# Reading an antibody interface with Streptomyces SsgA

The target is SsgA, a sporulation and cell division protein from the Streptomycetaceae. The binder is an antibody Fv with a heavy chain (HC) and a light chain (LC). Every structure and binding effect described here is a computational prediction, with no experimental measurement behind it.

Target sequence: MGRGDQATVRVDTVAALDVSDAWVALVAVDLVYRSRDPLAVEMVLRAPGEEGISWTFAWEVLAQGQVEPTGEGDVRVRPSWGSTGIRCVEVALGPFPTVCVRLPEQDVVSFVNALRARVHGDLRQVAEALDCELAVIMADA

Starting Fv: VH: EVKLVESGEGLVKPGGSLKLSCAASGFSISKKVMSWVRQTPEKRLDWVAYILGDGSLAYYADTVKGRFTISRDNARNTLYLQMSSLKSEDTAMYYCTRLEFTRRGRKFDVWGTGTTVTVSS VL: DIVMTQSQKFMSTSVGDRVSVTCKASQNIGTALAWYQQKSGQSPKVVIYSASYRYSGVPDRFTGSGSGTDFTLTISNVQSEDLAEYFCHQNNQLPETFGGGTKLEIK

Computed backbone of the complex, before any changes:
Amino acid sequence: MGRGDQATVRVDTVAALDVSDAWVALVAVDLVYRSRDPLAVEMVLRAPGEEGISWTFAWEVLAQGQVEPTGEGDVRVRPSWGSTGIRCVEVALGPFPTVCVRLPEQDVVSFVNALRARVHGDLRQVAEALDCELAVIMADA
Amino acid sequence: EVKLVESGEGLVKPGGSLKLSCAASGFSISKKVMSWVRQTPEKRLDWVAYILGDGSLAYYADTVKGRFTISRDNARNTLYLQMSSLKSEDTAMYYCTRLEFTRRGRKFDVWGTGTTVTVSS
Amino acid sequence: DIVMTQSQKFMSTSVGDRVSVTCKASQNIGTALAWYQQKSGQSPKVVIYSASYRYSGVPDRFTGSGSGTDFTLTISNVQSEDLAEYFCHQNNQLPETFGGGTKLEIK
């Protein structure tokens, strides 16, 4: 039995952002999962001193994409090799022109592991809440 | 007490090599973006390199790319800079730095005391 | 590369005065700018980040302002311990670059 916003999983990291004109910037990235929206994750990108830009997509895209190329709409995730030969996770965002964010693999793995431990219980709780609402509506019929 | 201490100072000839070390204490460098910044005899500050917390990604100033390698040993809490094909322009005080990266922004919040590299015939 | 220009290499002032150190970026960097203070024989220390936020422990007589290409570090009520060289630094994009520095002297 959960409450709507207490089961948030959050991992904050620093990533490399490839800008479409071949510039690289270091950006803050927050990976956020909320129990009240158990189908989705939010990735928030922040340049220094700026408001974040938020992308919301299915958690499975991130979970599957860390091991093999996986896409959903304008979000595509794949494993990649960092410049030092250590693995990272690449997230390509948007239609053309595409922006690419490269995340440390360990941070993505930690985030996905934490949300996997919660997602089925959170899905059950949302489904039970919907069933209660439907029962009330049907009783009024 | 948060502290960074560089070592490996040296006088080398052009074309030579040198490896700098930076020992961190009072915090773990794991998960921290670490950097090298150098200061020339004319007091100009030049960013040299970044390395991300797990070591997967490293970035270099164009002036050192292909000649310098930043690396880290998180288990030993130590940052390295391997320098090769050294030029007289590389003569500087080399600082190890920690990047603090928060929602409000980023800055080099911890600097070492510096170690001197002199490249001269 | 983004060139950071500090047009005044030296500035002389007196205790109690107000002084402004300027920095110009060769292209728009938003607020991705930090100011570093370096006293003789010491490592640089951050004073201001994100153009206007004071780092922990920095006296409130230090203020940063500006965005885009033009930035200013203002020291009000200058104290003798403010004798130092001041550097601006852009961290909007790689390679990150510093200004040439402004040495503040107290007479």
């Amino acid at each position: 039995m959960g409450r709507g916003d207490q089961a948030t999983v959050r991992v904050d990291t620093v990533a490399a952002l490839d800008v479409s004109d071949a510039w690289v910037a270091l950006v803050a990235v927050d990976l956020v999962y909320r129990s009240r929206d158990p189908l989705a994750v939010e990735m928030v990108l922040r340049a220094p001193g700026e408001e974040g830009i938020s992308w919301t997509f299915a958690w499975e895209v991130l979970a599957q994409g860390q091991v093999e190329p996986t896409g959903e709409g304008d979000v595509r995730v794949r494993p990649s090799w960092g410049s030092t030969g250590i693995r990272c996770v690449e997230v390509a965002l948007g239609p053309f022109p595409t922006v690419c964010v490269r995340l440390p693999e360990q941070d993505v793995v930690s985030f996905v592991n934490a949300l996997r431990a919660r997602v089925h219980g959170d899905l059950r709780q949302v489904a039970e809440a919907l069933d209660c609402e439907l029962a009330v509506i049907m009783a009024d019929a | 007490e948060v502290k960074l201490v560089e070592s490996g100072e040296g006088l080398v000839k052009p074309g030579g090599s040198l490896k700098l070390s930076c020992a961190a204490s009072g915090f773990s460098i794991s998960k921290k973006v670490m950097s090298w910044v150098r200061q020339t005899p004319e007091k100009r500050l030049d960013w040299v390199a970044y390395i991300l917390g797990d070591g997967s990604l490293a970035y270099y100033a164009d002036t050192v790319k292909g000649r310098f390698t930043i690396s880290r040993d998180n288990a030993r809490n130590t940052l390295y800079l391997q320098m090769s094909s050294l030029k007289s322009e590389d003569t500087a005080m080399y600082y190890c730095t920690r990047l603090e990266f928060t929602r409000r922004g980023r800055k080099f919040d911890v600097w070492g005391t510096g170690t001197t590299v002199t490249v001269s015939s | 590369d983004i060139v950071m220009t500090q047009s005044q290499k030296f500035m002389s002032t007196s205790v109690g005065d107000r002084v402004s150190v300027t920095c110009k970026a060769s292209q728009n960097i938003g607020t991705a700018l930090a100011w570093y203070q370096q006293k003789s024989g010491q490592s640089p220390k951050v004073v201001i980040y994100s153009a206007s936020y004071r780092y922990s422990g920095v006296p409130d007589r230090f203020t940063g302002s500006g965005s885009g290409t033009d930035f200013t570090l203002t020291i009000s009520n200058v104290q003798s311990e403010d004798l130092a060289e001041y550097f601006c630094h852009q961290n909007n994009q790689l390679p990150e670059t510093f200004g040439g520095g402004t040495k503040l002297e107290i007479k």

The site is mainly a surface of strands bearing the nonpolar residues V14, A16, W23, V24, A25 and L26. Around them lie the S83–T84 loop, P48, R102 and P104. In the starting model, CDR-H2 meets the S83–T84 loop, CDR-H3 reaches across V14 and L26, and CDR-L3 lies beside W23 and V24.

Binder residues carry HC or LC and are numbered sequentially along each chain, without an antibody numbering scheme; unprefixed residues belong to the target. Each variant is compared with the parent sequence, the best design up to that point.

## CDR-L3 beside W23

LC Q93L is favored by the calculation. The glutamine in this CDR-L3 position rests against W23, and leucine keeps that contact while also reaching V19 and A25. All these neighbors are nonpolar, so the benefit plausibly comes from covering more hydrophobic surface. The variant becomes the parent sequence.

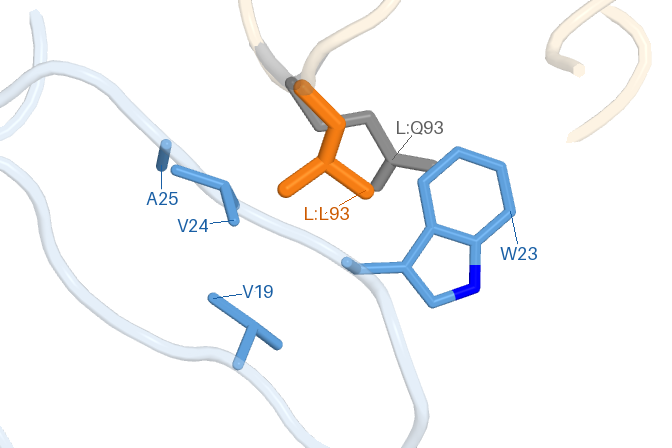
LC Q93L is shown near target V19, W23, V24 and A25, with the old side chain in gray, the new one in orange and target residues in blue. Only one of the repeated predictions is pictured each time, with dashes for its possible hydrogen bonds; the text follows the consensus of the predictions, so the two can differ.

## The heavy-chain face and the neighboring CDR-L3

HC L57V is predicted to be severely damaging. In CDR-H2, the leucine fits against G82 and R102, whereas the valine variant yields no reliable bound structure. Valine is shorter and branches next to the backbone, so it may fall short of those residues or disturb the loop, although neither idea can be checked without a dependable model. The leucine stays.

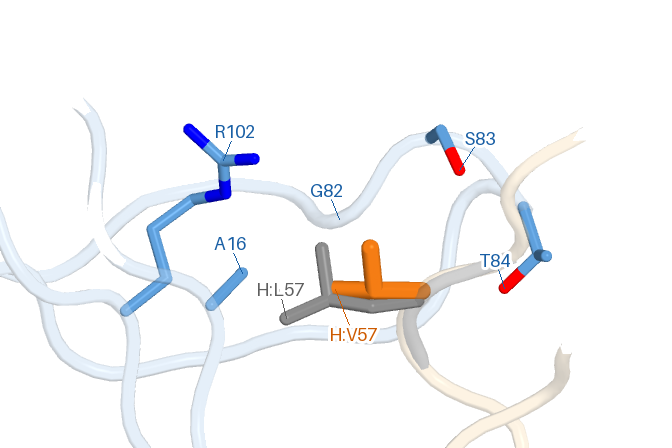
HC L57V is shown with target A16, G82, S83, T84 and R102.

The pair HC V33W and HC F101W is disfavored by the calculation. At HC 33, in CDR-H1, both the old and new side chains lie against V14. In CDR-H3, HC F101 spans V14, L26, V27 and A28, and tryptophan keeps all but L26. An unfavorable approach between the positive charges of HC R103 and R46 also disappears, without rescuing the variant. Two bulky rings may crowd the space around V14, but their effects cannot be separated. Neither change is kept.

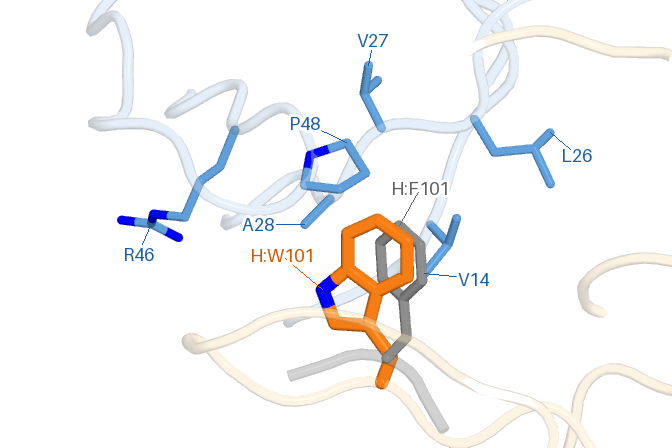
HC F101W is shown with target V14, L26, V27, A28, R46 and P48.

Combining HC S56P with LC L94Y is strongly disfavored, and the complex can no longer be modelled with confidence. In the parent sequence, HC S56 forms backbone hydrogen bonds with S83 and T84 and sits against I86. LC L94 pairs its backbone with that of V24 and contacts V24 and L26. Proline lacks an amide hydrogen and restricts the backbone, making it a natural suspect, but the larger tyrosine could also be responsible. Both changes are discarded.

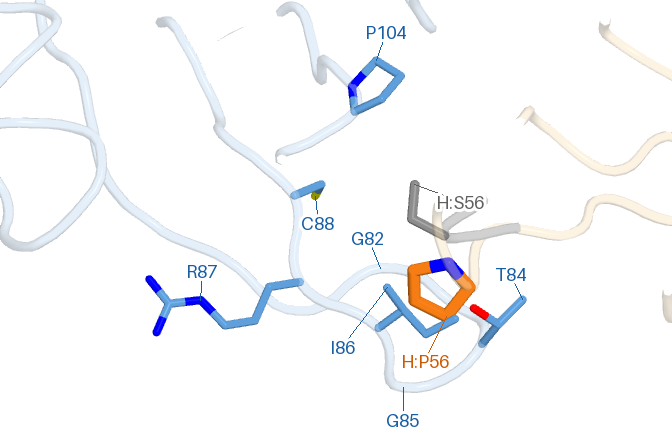
HC S56P is shown with the variant laid onto the earlier design's pose, near target G82, T84, I86 and P104.

LC L93G is predicted to be highly damaging. Where leucine covers V19, W23 and A25, glycine only grazes W23, V24 and A25. A new contact between HC R103 and R46 does not compensate. The likely lesson is that this position needs a side chain to lay against W23, though the flexibility of glycine may also loosen CDR-L3. The parent sequence keeps its leucine.

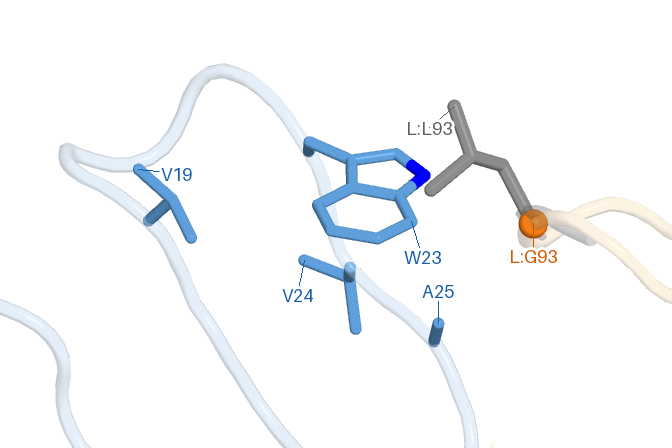
LC L93G is shown with target V19, W23, V24 and A25.

The calculation strongly disfavors HC Y59Q. This CDR-H2 tyrosine lies over A16 and V24 and, in the parent model, hydrogen-bonds to R102. With glutamine, no trustworthy binding arrangement emerges. Glutamine can form hydrogen bonds but offers no broad ring to cover nonpolar residues, which may be the more important loss. The tyrosine is retained.

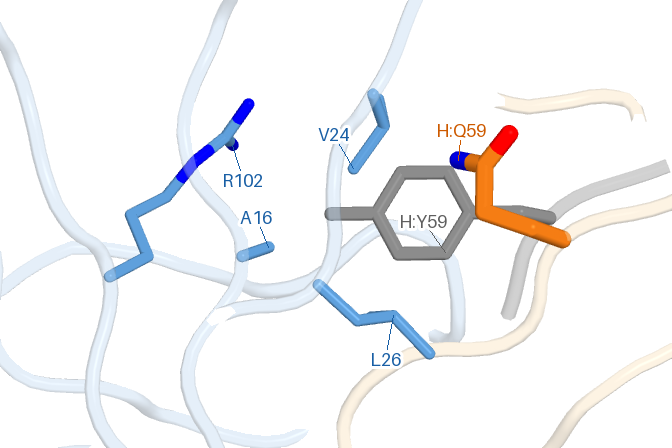
HC Y59Q is shown with target A16, V24, L26 and R102.

## CDR-H3 near P48

HC R104L is predicted to be tolerated, with essentially no change in outcome. Arginine and leucine alike only brush P48 and G49, and elsewhere HC D54 picks up a contact with Q106. A side chain so far toward the rim probably has little to gain or lose by trading charge for hydrophobicity. The parent sequence is unchanged.

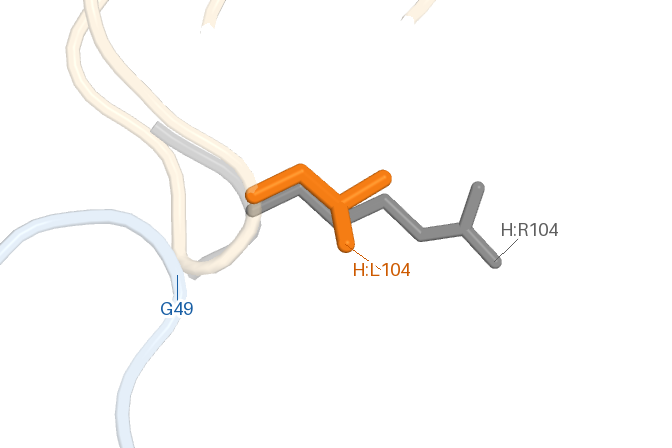
HC R104L is shown beside target G49.

HC R106Y is predicted to be advantageous. The arginine donates a hydrogen bond to the backbone of L26 and leans on P48. Tyrosine gives up that bond and settles against both L26 and P48. Aromatic rings pack well on leucine and proline, and that fit appears to be worth more here than the polar interaction. This change is carried forward.

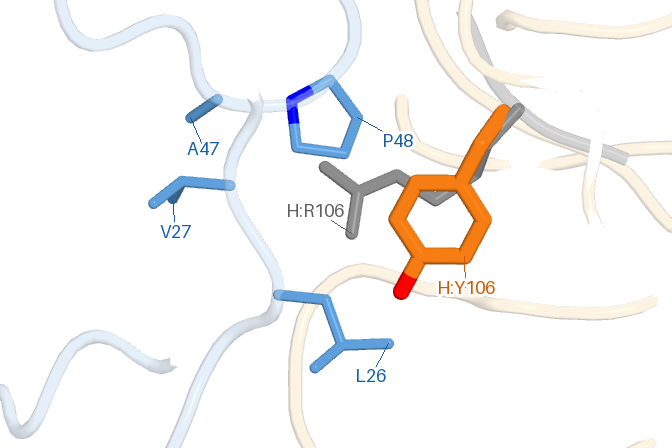
HC R106Y is shown with target L26, V27, A47 and P48.

## Around T84, V24 and L26

HC G55F is disfavored by the calculation. The CDR-H2 backbone still hydrogen-bonds to T84, but the phenyl ring finds no steady partner. Surrounding contacts shift: HC L52 gains V14 and L26, and HC D54 bonds to the backbone of Q106, while HC L57 leaves G82 and HC K31 loses a salt bridge to D107. This rearrangement suggests that the loop sits better with glycine, which remains in place.

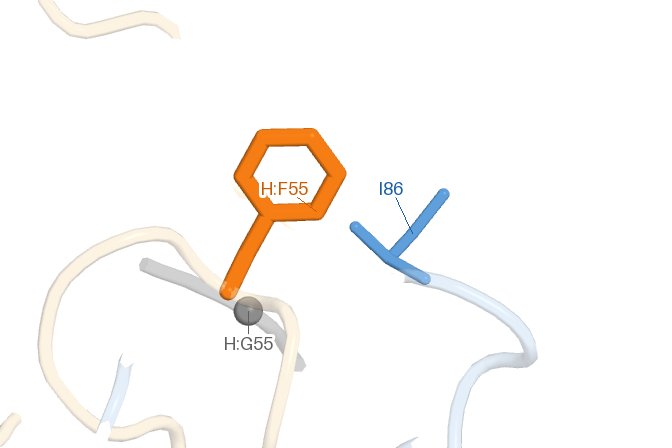
HC G55F is shown beside target I86.

LC L94R is predicted to be damaging. Leucine contacts V24 and joins it backbone to backbone. Arginine touches both V24 and A25 and still bonds to the V24 backbone, but the main-chain pairing is lost. New contacts from HC F101 to A47 and P48, and from HC R103 to R46, do not make up the difference. A long, charged side chain may pull CDR-L3 out of alignment with the strand. The change is dropped.

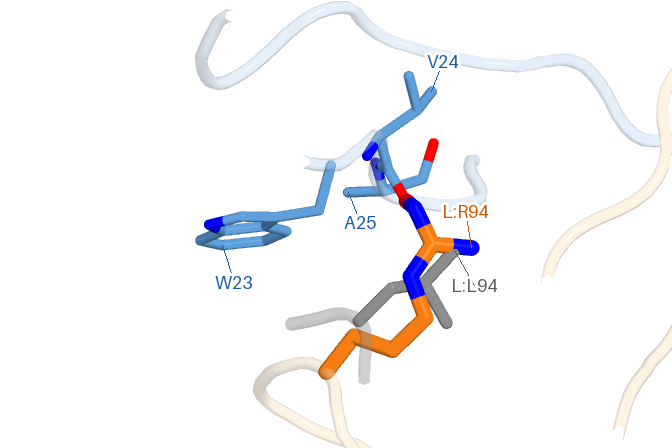
LC L94R is shown with target W23, V24 and A25.

The calculation disfavors HC Y106H. Tyrosine sits firmly against L26 and P48, while the smaller, more polar histidine scarcely reaches them. The salt bridge between HC K31 and D107 is also lost. Together with the earlier arginine, this suggests that the position suits a large, mostly nonpolar ring, and tyrosine stays.

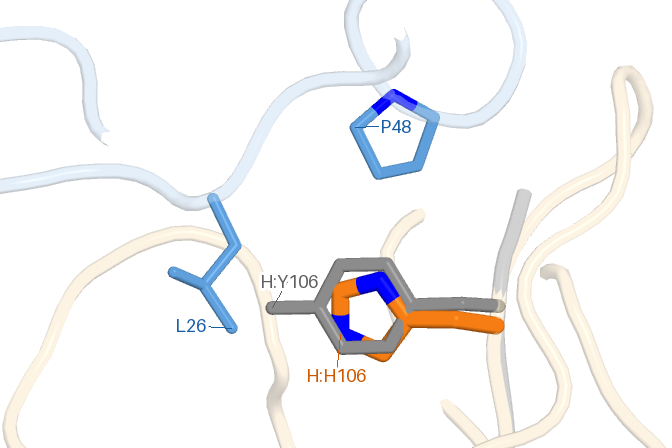
HC Y106H is shown with target L26 and P48.

## CDR-H2 toward P104

Together, HC Y50F and HC D54N are predicted to be damaging. Phenylalanine keeps the tyrosine's contact with L26, and asparagine keeps the aspartate's contact with P104 while adding Q106. These contacts do not explain the decline. The missing hydroxyl or the missing negative charge could matter, but neither is tested alone, and the pair is set aside.

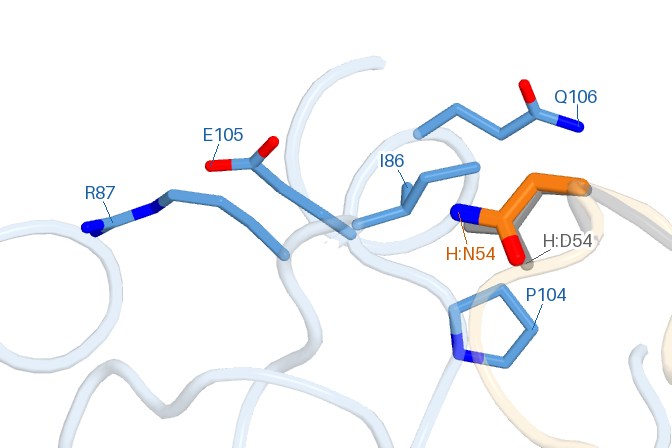
HC D54N is shown with target I86, R87, P104, E105 and Q106.

A variant carrying HC D54M and HC L57Q is disfavored by the calculation. Methionine, like aspartate, rests on P104. Glutamine keeps G82 and adds a hydrogen bond to the S83 backbone, but gives up the leucine's contact with R102. HC S56 also loses its main-chain pairing with T84, and HC Y59 its bond to R102. One new polar contact seems a poor trade for a disturbed loop, though either change could be the cause. Neither is retained.

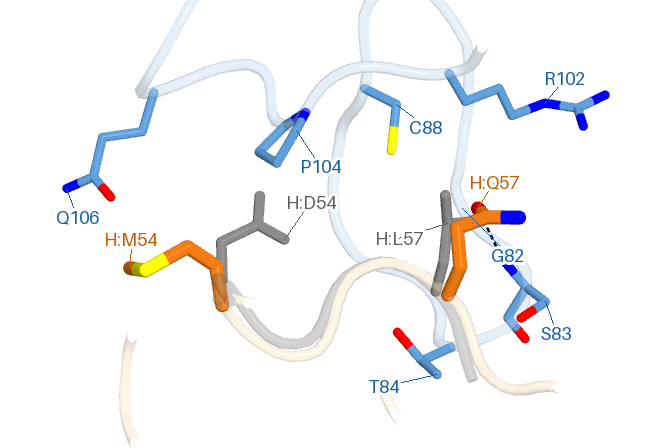
HC L57Q and HC D54M are shown with target G82, S83, T84, R102 and P104.

## CDR-L3 along the W23–A25 strand

LC N92F with LC L93R is favored by the calculation. The asparagine only skims A25, and phenylalanine makes similarly light contact with A25 and E50. At LC 93, leucine is by now packed only against W23, and arginine keeps that contact. Elsewhere, LC N91 gains P48, and HC Y59 loses its hydrogen bond to R102. Arginine can lay its long chain and positive charge against a tryptophan ring, which may help, but the credit belongs to the pair. Both changes enter the parent sequence.

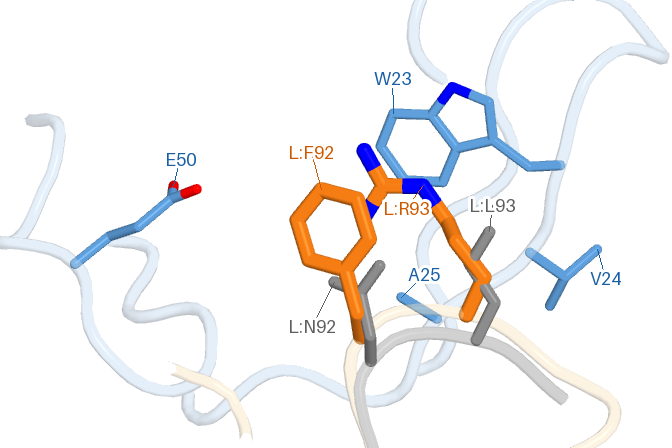
LC L93R and LC N92F are shown with target W23, V24, A25 and E50.

HC F108M with LC L94N is predicted to be advantageous. Neither side chain at HC 108, in CDR-H3, contacts the target consistently. At LC 94, asparagine preserves both the packing on V24 and the backbone pairing that arginine gave up. HC F101 loses its contact with A28. The contacts offer no clear reason for the gain, which could arise indirectly from how the loops are supported. Both changes are kept.

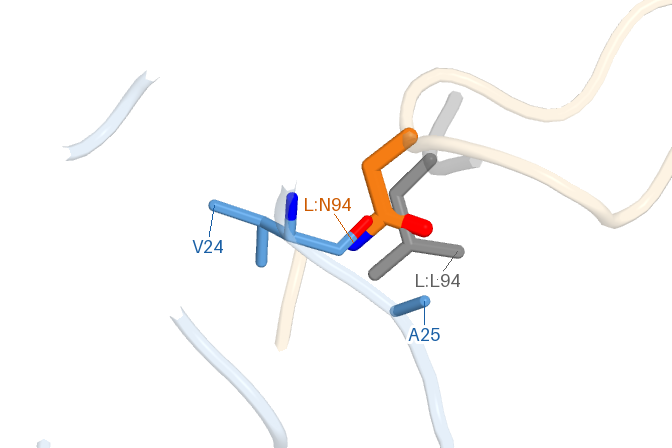
LC L94N is shown with target V24 and A25.

## The whole interface

This last variant is the best design overall. It is strongly favored over the start by the calculation, and its interface is modelled with confidence. It differs from the starting Fv by HC R106Y, HC F108M, LC N92F, LC Q93R and LC L94N.

Final Fv: VH: EVKLVESGEGLVKPGGSLKLSCAASGFSISKKVMSWVRQTPEKRLDWVAYILGDGSLAYYADTVKGRFTISRDNARNTLYLQMSSLKSEDTAMYYCTRLEFTRRGYKMDVWGTGTTVTVSS VL: DIVMTQSQKFMSTSVGDRVSVTCKASQNIGTALAWYQQKSGQSPKVVIYSASYRYSGVPDRFTGSGSGTDFTLTISNVQSEDLAEYFCHQNFRNPETFGGGTKLEIK

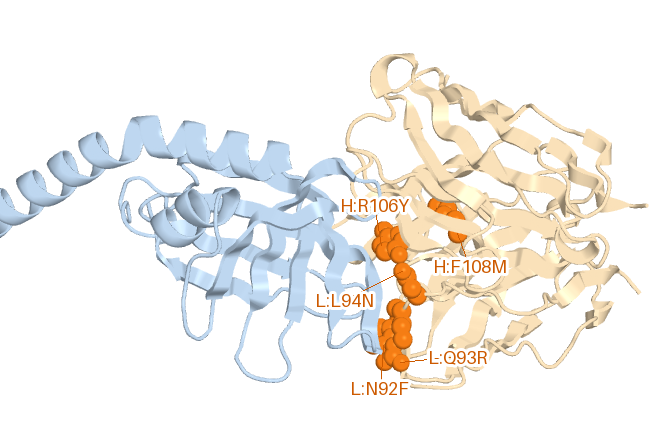
The final complex is shown with the target in pale blue, the binder in pale orange and side chains that differ from the start as orange spheres.

For this target, the predictions favor nonpolar coverage of the strands, held between two sets of backbone hydrogen bonds. One set joins HC G55, HC S56 and HC A58 to S83 and T84. The other joins LC F92 to W23 and LC N94 to V24. Glycine is preferred at HC 55 and leucine at HC 57, while LC 94 does well with a medium-sized residue that preserves the pairing.

Between these anchors, the models favor tyrosine at HC 59 over A16 and V24, and tyrosine at HC 106 against L26 and P48. They retain HC Y50 on L26 and HC F101 across V14 and L26. W23 calls for a substantial side chain at LC 93, either leucine or, alongside LC F92, arginine. HC 104 at the rim appears more permissive.

The predictions argue against shrinking the side chains at HC 57, HC 59, HC 106 or LC 93, crowding V14 with paired tryptophans, or disturbing either backbone pairing, even when a new contact is gained in exchange.